The surface of GrdX covered by this nanobody was largely helical, with acidic side chains set among nonpolar ones. The target is a protein from Aerococcaceae, and the sequence used may represent a single domain. All structures and outcomes described here came from computation, and none was measured in the laboratory.

Target sequence: MEYLIVSNNAFVKAKYQSLQFVEGDFYQVLIVARDRIHRGWRLVSHPLPASIRMMYSPIRSIILAKEPHSSATLLIEQSIDSYLRTMGQRQPDYRNLADYQTIDFELLQACIADLTTNIE

Starting nanobody: QVQLVESGGGLVQAGGSLRLSCAASGFTRRVFVTAWFRRAPGKEREFVAAIFSASGNTYYTDSVKGRFTISRDHAKNTVSLQMNSLRPEDTAVYYCARALNPFGWREPEGYDYWGQGTRVTVSA

Structure prediction before any mutation:
């Protein structure tokens, strides 16, 4: 299974050579992930965090898997709409950037560990 | 049924060492982070050290960097805190805590499970 990480997190960039690094904030990560899904990728991880406080994070990492057949775009489009409704005109919370980078990185590591366990 | 049990506290002279242990049992959900907090007399609980379950990454409050080491033994389901070069200001009750999500991992409010604590007294 071919995987791709779409991320704006410098901690993730420092660890992974083969990623789609995104200039911009959380919203831009969603847009880049959506574009990839339209090009034959599928979501492995949910585009939005489970916690509303993490919606204010400027940092996001999303895992995609290569899906050469069809791609389901509904979840990513709904996620973008939900992000816009939740954030509106708000600015991401840059005051806590380092904590958000750490949390995002650790969440990504947990997801990758789950993928490795399932492959076995 | 979920339990965290600390051990290894005691009285030690300044400059000495102690090793705290936290034994975990009854956990059926993913735990993202295990941490040590401490409460000095008359103060609030403060973050000491954390280890993240998936990555194994460790993080420390500035005042203990280079002196304390958090580590994990998967086989024994324990997390330990090696405390070296102890100072009187390290005197506190030390608590082991676990969180089911990583948000707020530097704050006590981010943790779902707590042990009862083990007392560490560092004499001059």
């Amino acid at each position: 299974m071919e995987y791709l990480i779409v991320s704006n997190n410098a901690f993730v960039k420092a660890k992974y050579q083969s990623l789609q690094f995104v200039e911009g904030d959380f919203y831009q990560v969603l847009i880049v992930a959506r574009d990839r899904i339209h090009r034959g990728w599928r979501l492995v991880s949910h585009p939005l965090p489970a916690s509303i406080r993490m919606m204010y994070s400027p940092i996001r990492s999303i895992i995609l898997a290569k899906e050469p057949h069809s791609s389901a775009t509904l979840l990513i489009e709904q996620s973008i709409d939900s992000y816009l409704r939740t954030m509106g005109q708000r600015q991401p919370d840059y005051r806590n950037l380092a904590d958000y980078q750490t949390i995002d990185f650790e969440l990504l590591q947990a997801c990758i560990a789950d993928l490795t366990t399932n492959i076995e | 049924q979920v339990q965290l049990v600390e051990s290894g506290g005691g009285l030690v002279q300044a400059g000495g060492s102690l090793r705290l242990s936290c034994a975990a049992s009854g956990f059926t959900r993913r735990v993202f982070v295990t941490a040590w907090f401490r409460r000095a007399p008359g103060k609030e609980r403060e973050f000491v050290a954390a280890i993240f379950s998936a990555s194994g990454n460790t993080y420390y409050t500035d005042s203990v960097k280079g002196r304390f080491t958090i580590s994990r033994d998967h086989a024994k389901n324990t997390v330990s805190l090696q405390m070296n070069s102890l100072r009187p200001e390290d005197t506190a009750v030390y608590y082991c805590a676990r969180a089911l999500n990583p948000f707020g991992w530097r704050e006590p409010e981010g943790y779902d499970y707590w042990g009862q604590g083990t007392r560490v007294t560092v004499s001059a």

Residues are numbered sequentially along each chain, without an antibody scheme. At the start, CDR1 reached the target's Leu107, Ala110 and Asp114, CDR2 gathered around its Glu106, and CDR3 lay over its Ile103 and neighbouring residues. Each design was made from the best so far, the incumbent, and compared with it.

A54Q, in CDR2, left computed binding about the same and was not kept. Alanine had touched the target's Gln109 and Ala110, whereas glutamine retained Gln109 and made a backbone hydrogen bond to Glu106. The binder's Asn57 and Tyr59 lost their hydrogen bonds to that glutamate, so gains and losses may have cancelled.

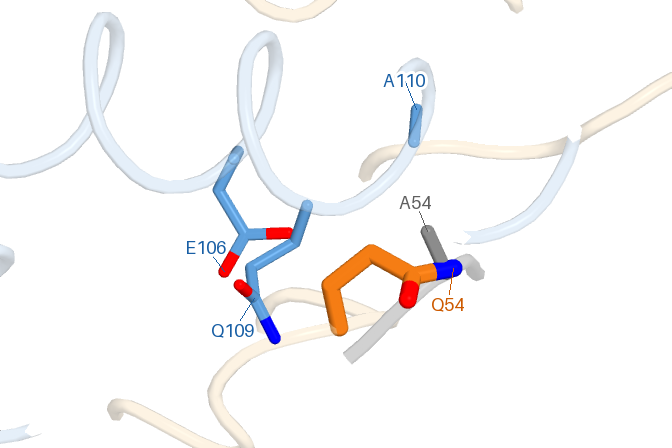
A54Q beside Glu106, Gln109 and Ala110, with the old side chain gray, the new one orange and these target residues blue. Only one of the repeated predictions is pictured each time, with dashes for its possible hydrogen bonds; some don't hold up in repeat predictions, and the text doesn't count them.

F52R, also in CDR2, was expected to reduce affinity greatly. Phenylalanine had rested against the target's Glu106, and with arginine the nanobody could not be placed reliably. Although an opposite charge might seem to suit glutamate, the flat ring probably supplied a fit that a flexible, charged chain could not.

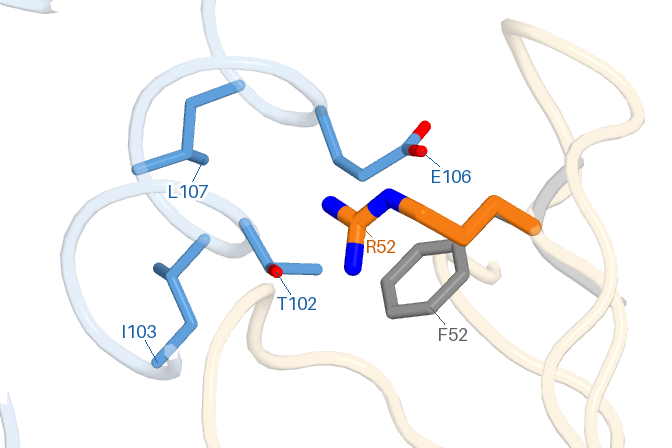
F52R, laid onto the earlier design's pose, near the target's Thr102, Ile103, Glu106 and Leu107.

With W105F, in CDR3, the modelled interface improved, and this design became the incumbent. Like tryptophan, phenylalanine lay against the target's Thr102 and Ile103. That isoleucine gained contact with the binder's Phe52 and lost it with the binder's Phe103. The smaller ring may have fitted more easily, but the contacts did not clearly explain the gain.

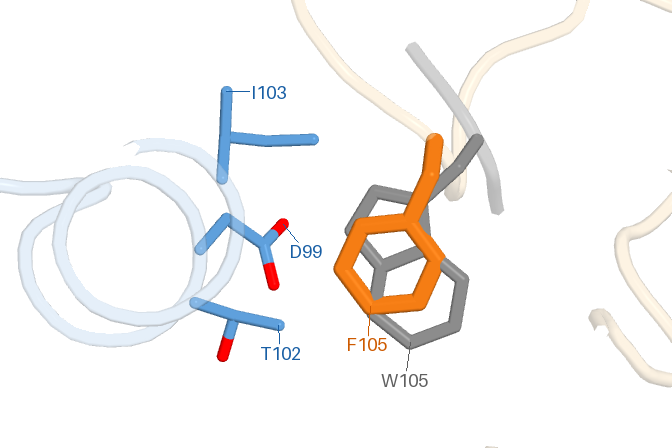
W105F beside the target's Asp99, Thr102 and Ile103.

R30H/P102F sent computed binding sharply down. Arg30 in CDR1 had formed a salt bridge with the target's Asp114, and Pro102 in CDR3 had touched the target's Ile103. No dependable pose emerged. Exchanging a compact, rigid proline for a bulky ring may have disturbed the loop, although the effects of the two substitutions could not be separated.

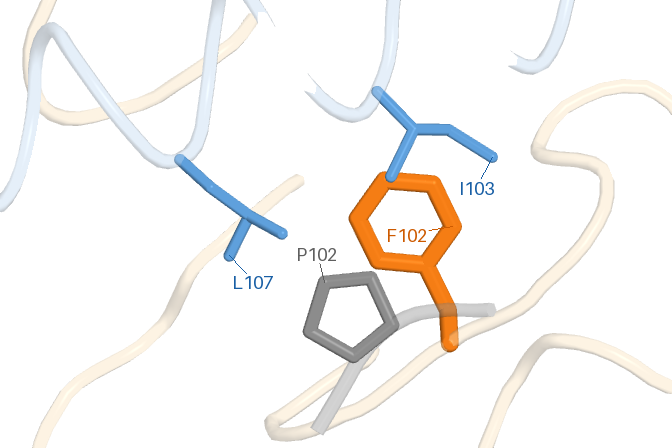
P102F beside the target's Ile103 and Leu107.

The modelled interface deteriorated with R106K, in CDR3. Lysine preserved the salt bridge to the target's Asp99 but lacked arginine's packing against it. The binder's Phe32 and Phe52 also parted from the target's Leu107 and Ile103, respectively, while its Phe103 reached the target's Ser51. In this setting, the cost appeared to lie in packing.

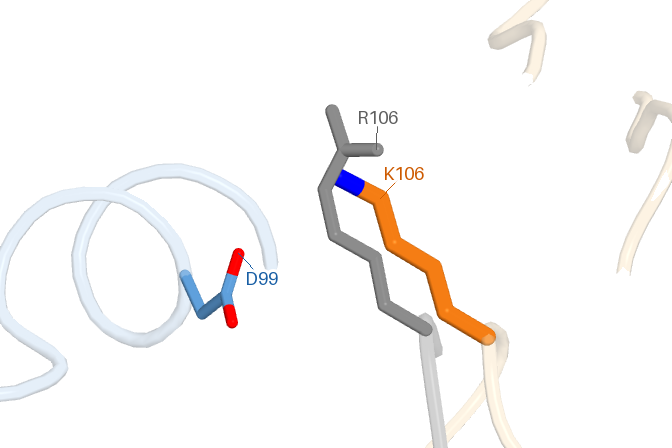
R106K beside the target's Asp99.

F52L was expected to reduce affinity by a wide margin. The incumbent's ring lay against the target's Ile103 and Glu106, but the leucine design found no convincing placement. Nonpolar character alone thus seemed insufficient, perhaps because a branched side chain could not reproduce the broad aromatic face.

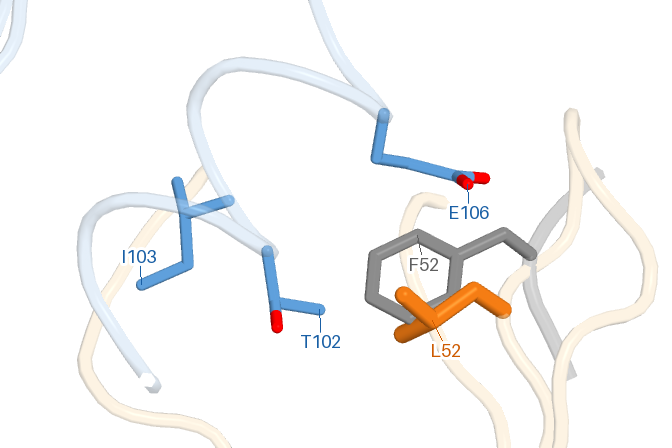
F52L among the target's Thr102, Ile103 and Glu106.

Computed binding went down with F105R, in CDR3. Arginine formed a salt bridge with the target's Asp99 and both touched and hydrogen-bonded to its Thr102, but gave up the ring's contact with Ile103. The new polar interactions apparently did not repay the loss of nonpolar packing and the cost of taking a charge out of water.

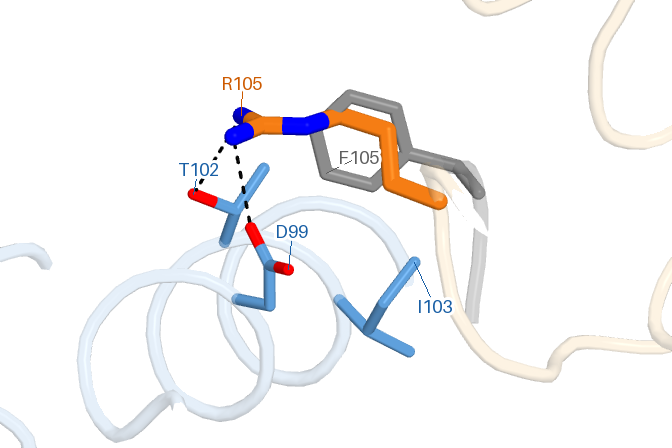
F105R beside the target's Asp99, Thr102 and Ile103.

Under F52R/S55L, the modelled interface deteriorated severely. Phe52 had contacted the target's Ile103 and Glu106, while Ser55 had hydrogen-bonded to that glutamate and touched the target's Gln109. The new complex was too uncertain to interpret. F52R had already done similar harm alone, so little could be inferred about the leucine.

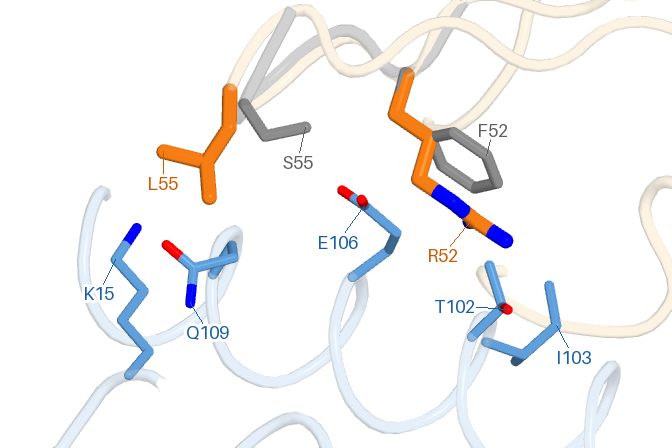
F52R/S55L, laid onto the earlier design's pose, near the target's Lys15, Thr102, Ile103, Glu106 and Gln109.

N57I, in CDR2, was expected to enhance affinity and joined W105F in the incumbent. Asparagine had hydrogen-bonded to the target's Glu106; isoleucine instead settled against the target's Phe11, Thr102 and Phe105. The glutamate also lost its bond to the binder's Tyr59 but gained backbone hydrogen bonds from Ser53 and Ala54. Covering an aromatic patch while the carboxylate still had partners probably accounted for the benefit.

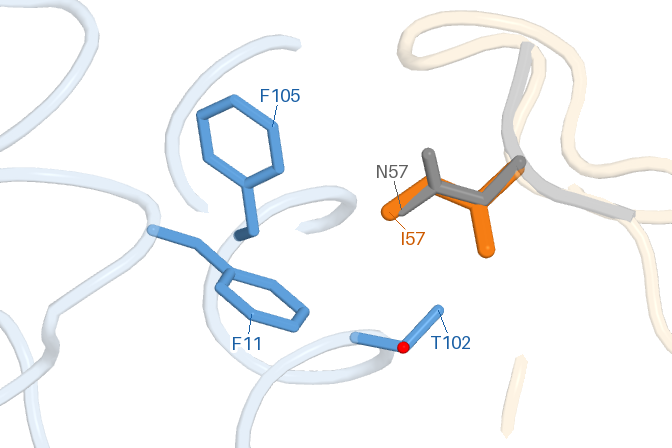
N57I, with the old binder laid onto the new pose, beside the target's Phe11, Thr102 and Phe105.

With R30K/F52Y, computed binding went down steeply. Lysine made no lasting contact where arginine had paired with the target's Asp114. Tyrosine retained phenylalanine's packing against the target's Thr102 and Glu106, yet the binder's Tyr59 lost the target's Ala98 and Asp99, and the binder's Phe103 lost Leu107 on the same helix. The added hydroxyl may have shifted the fit, but neither substitution was tested alone.

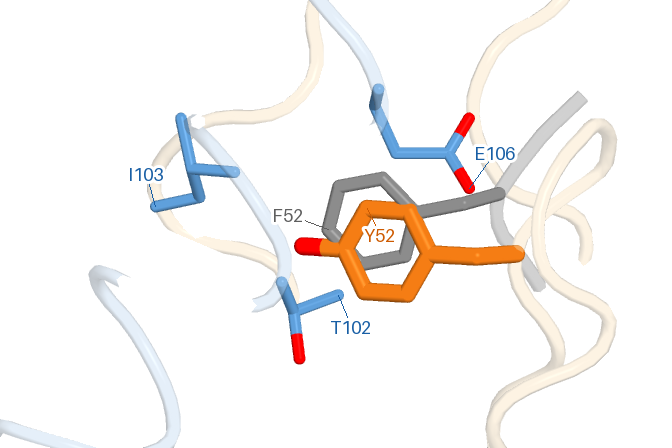
F52Y among the target's Thr102, Ile103 and Glu106.

S53N, in CDR2, left the modelled interface essentially unchanged, and the incumbent stood. Serine and asparagine both bonded to the target's Glu106 through the backbone, which plausibly made the choice of side chain unimportant.

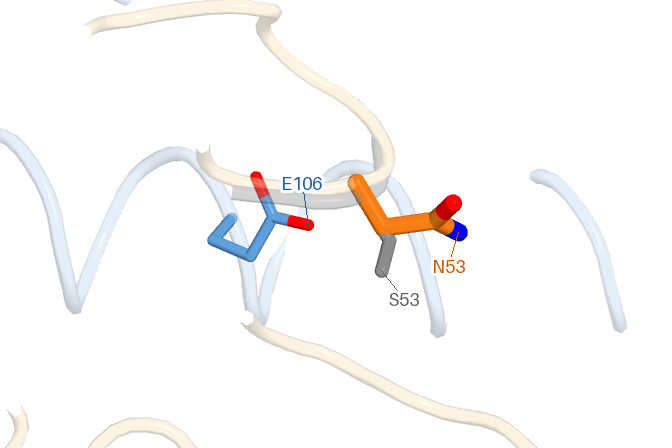
S53N beside the target's Glu106.

Computed binding went up with A54H/Y59M, and both CDR2 substitutions were carried forward. Histidine kept alanine's backbone bond to the target's Glu106 and its contact with Gln109, adding a side-chain hydrogen bond to Glu106 and packing against Glu106 and Ala110. Methionine only grazed the target's Asp99 and Thr102, where tyrosine had hydrogen-bonded to both and to the Ala98 backbone. The histidine's contacts may have outweighed that loss, though the gain could be assigned only to the pair.

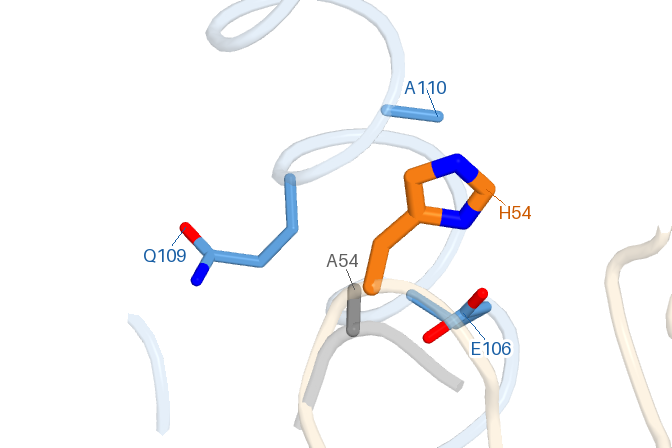
A54H beside the target's Glu106, Gln109 and Ala110.

R106K, repeated in this incumbent, was expected to leave affinity much as it was, and arginine stayed. This time lysine kept both the salt bridge and the packing with the target's Asp99. That supported the inference that its earlier penalty arose from lost packing and depended on the surrounding interface.

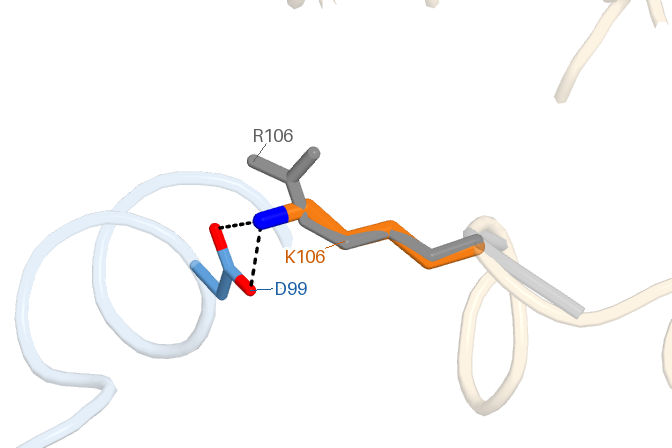
R106K with the target's Asp99.

The modelled interface deteriorated markedly with S55N/F103Q. In CDR2, asparagine lost serine's side-chain hydrogen bond to the target's Glu106, kept the backbone one, and bonded to the main chain of the target's Thr102. In CDR3, phenylalanine had spanned the target's Ser51, Met54, Ile103 and Leu107, whereas glutamine scarcely reached Ile103, which also lost contact with the binder's Pro102. Uncovering this mostly nonpolar patch was a likely cause, although S55N may have contributed.

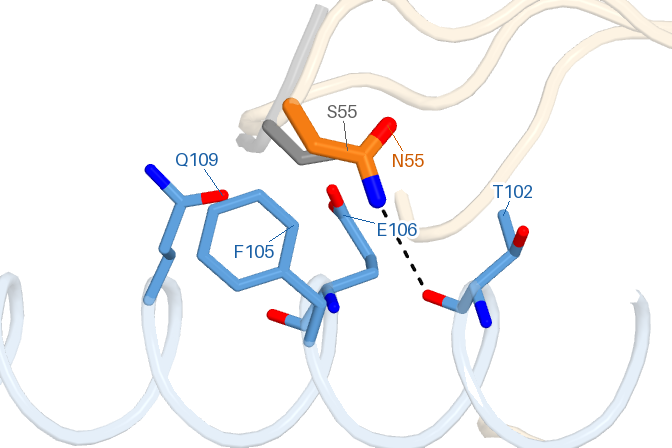
S55N among the target's Thr102, Phe105, Glu106 and Gln109.

After R30G, in CDR1, computed binding held roughly level, and the incumbent remained. The salt bridge to the target's Asp114 vanished, and glycine made no persistent contact in its place. The bridge therefore seemed dispensable here, which suggested, without proving, that P102F and F52Y had driven the losses in the earlier paired designs.

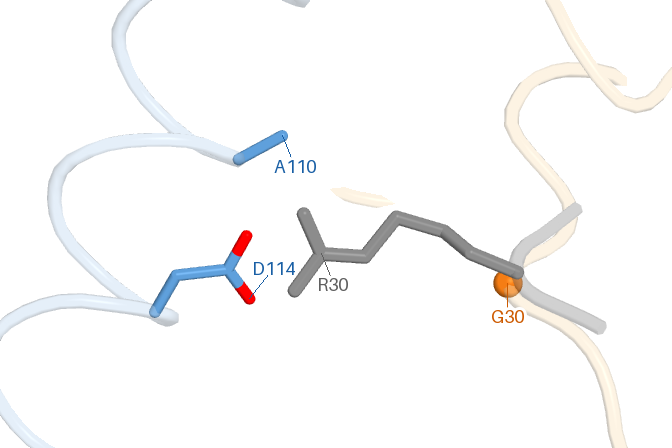
R30G near the target's Ala110 and Asp114.

The best design overall carried A54H/N57I/Y59M/W105F. Its interface was predicted with confidence, and its computed binding was far better than that of the starting nanobody.

Final sequence: QVQLVESGGGLVQAGGSLRLSCAASGFTRRVFVTAWFRRAPGKEREFVAAIFSHSGITMYTDSVKGRFTISRDHAKNTVSLQMNSLRPEDTAVYYCARALNPFGFREPEGYDYWGQGTRVTVSA

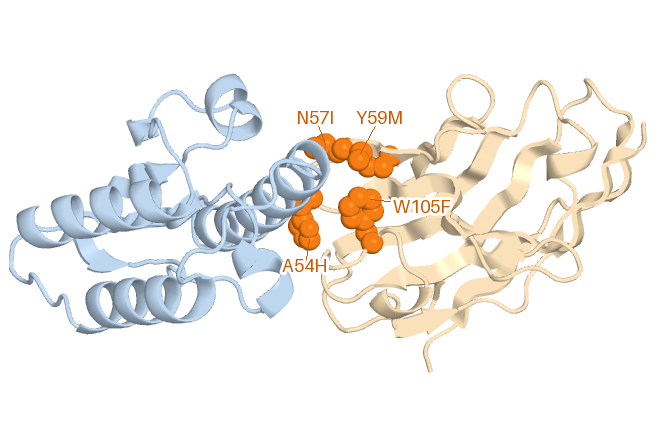
The whole final complex, with the target pale blue, the binder pale orange and the side chains that differ from the start as orange spheres.

The predictions favored a binder that surrounded the target's Glu106 with hydrogen bonds and covered the nonpolar surface on either side. In CDR2, this meant phenylalanine at binder position 52, backbone bonds from positions 53 to 55, and isoleucine at 57 against the target's Phe11 and Phe105. Serine was retained at 55, and histidine at 54 was favored together with methionine at 59. In CDR3, the preferred arrangement placed the binder's Pro102, Phe103 and Phe105 around the target's Ile103, with a positive side chain at 106, most dependably arginine, facing the target's Asp99. The salt bridge from binder position 30 appeared optional.

The predictions argued against arginine or leucine at binder position 52 and arginine at 105. Designs containing F52Y, P102F or F103Q also fared much worse, although each carried a second substitution. On this surface, well-fitted nonpolar packing generally did more for computed binding than an additional charge pair.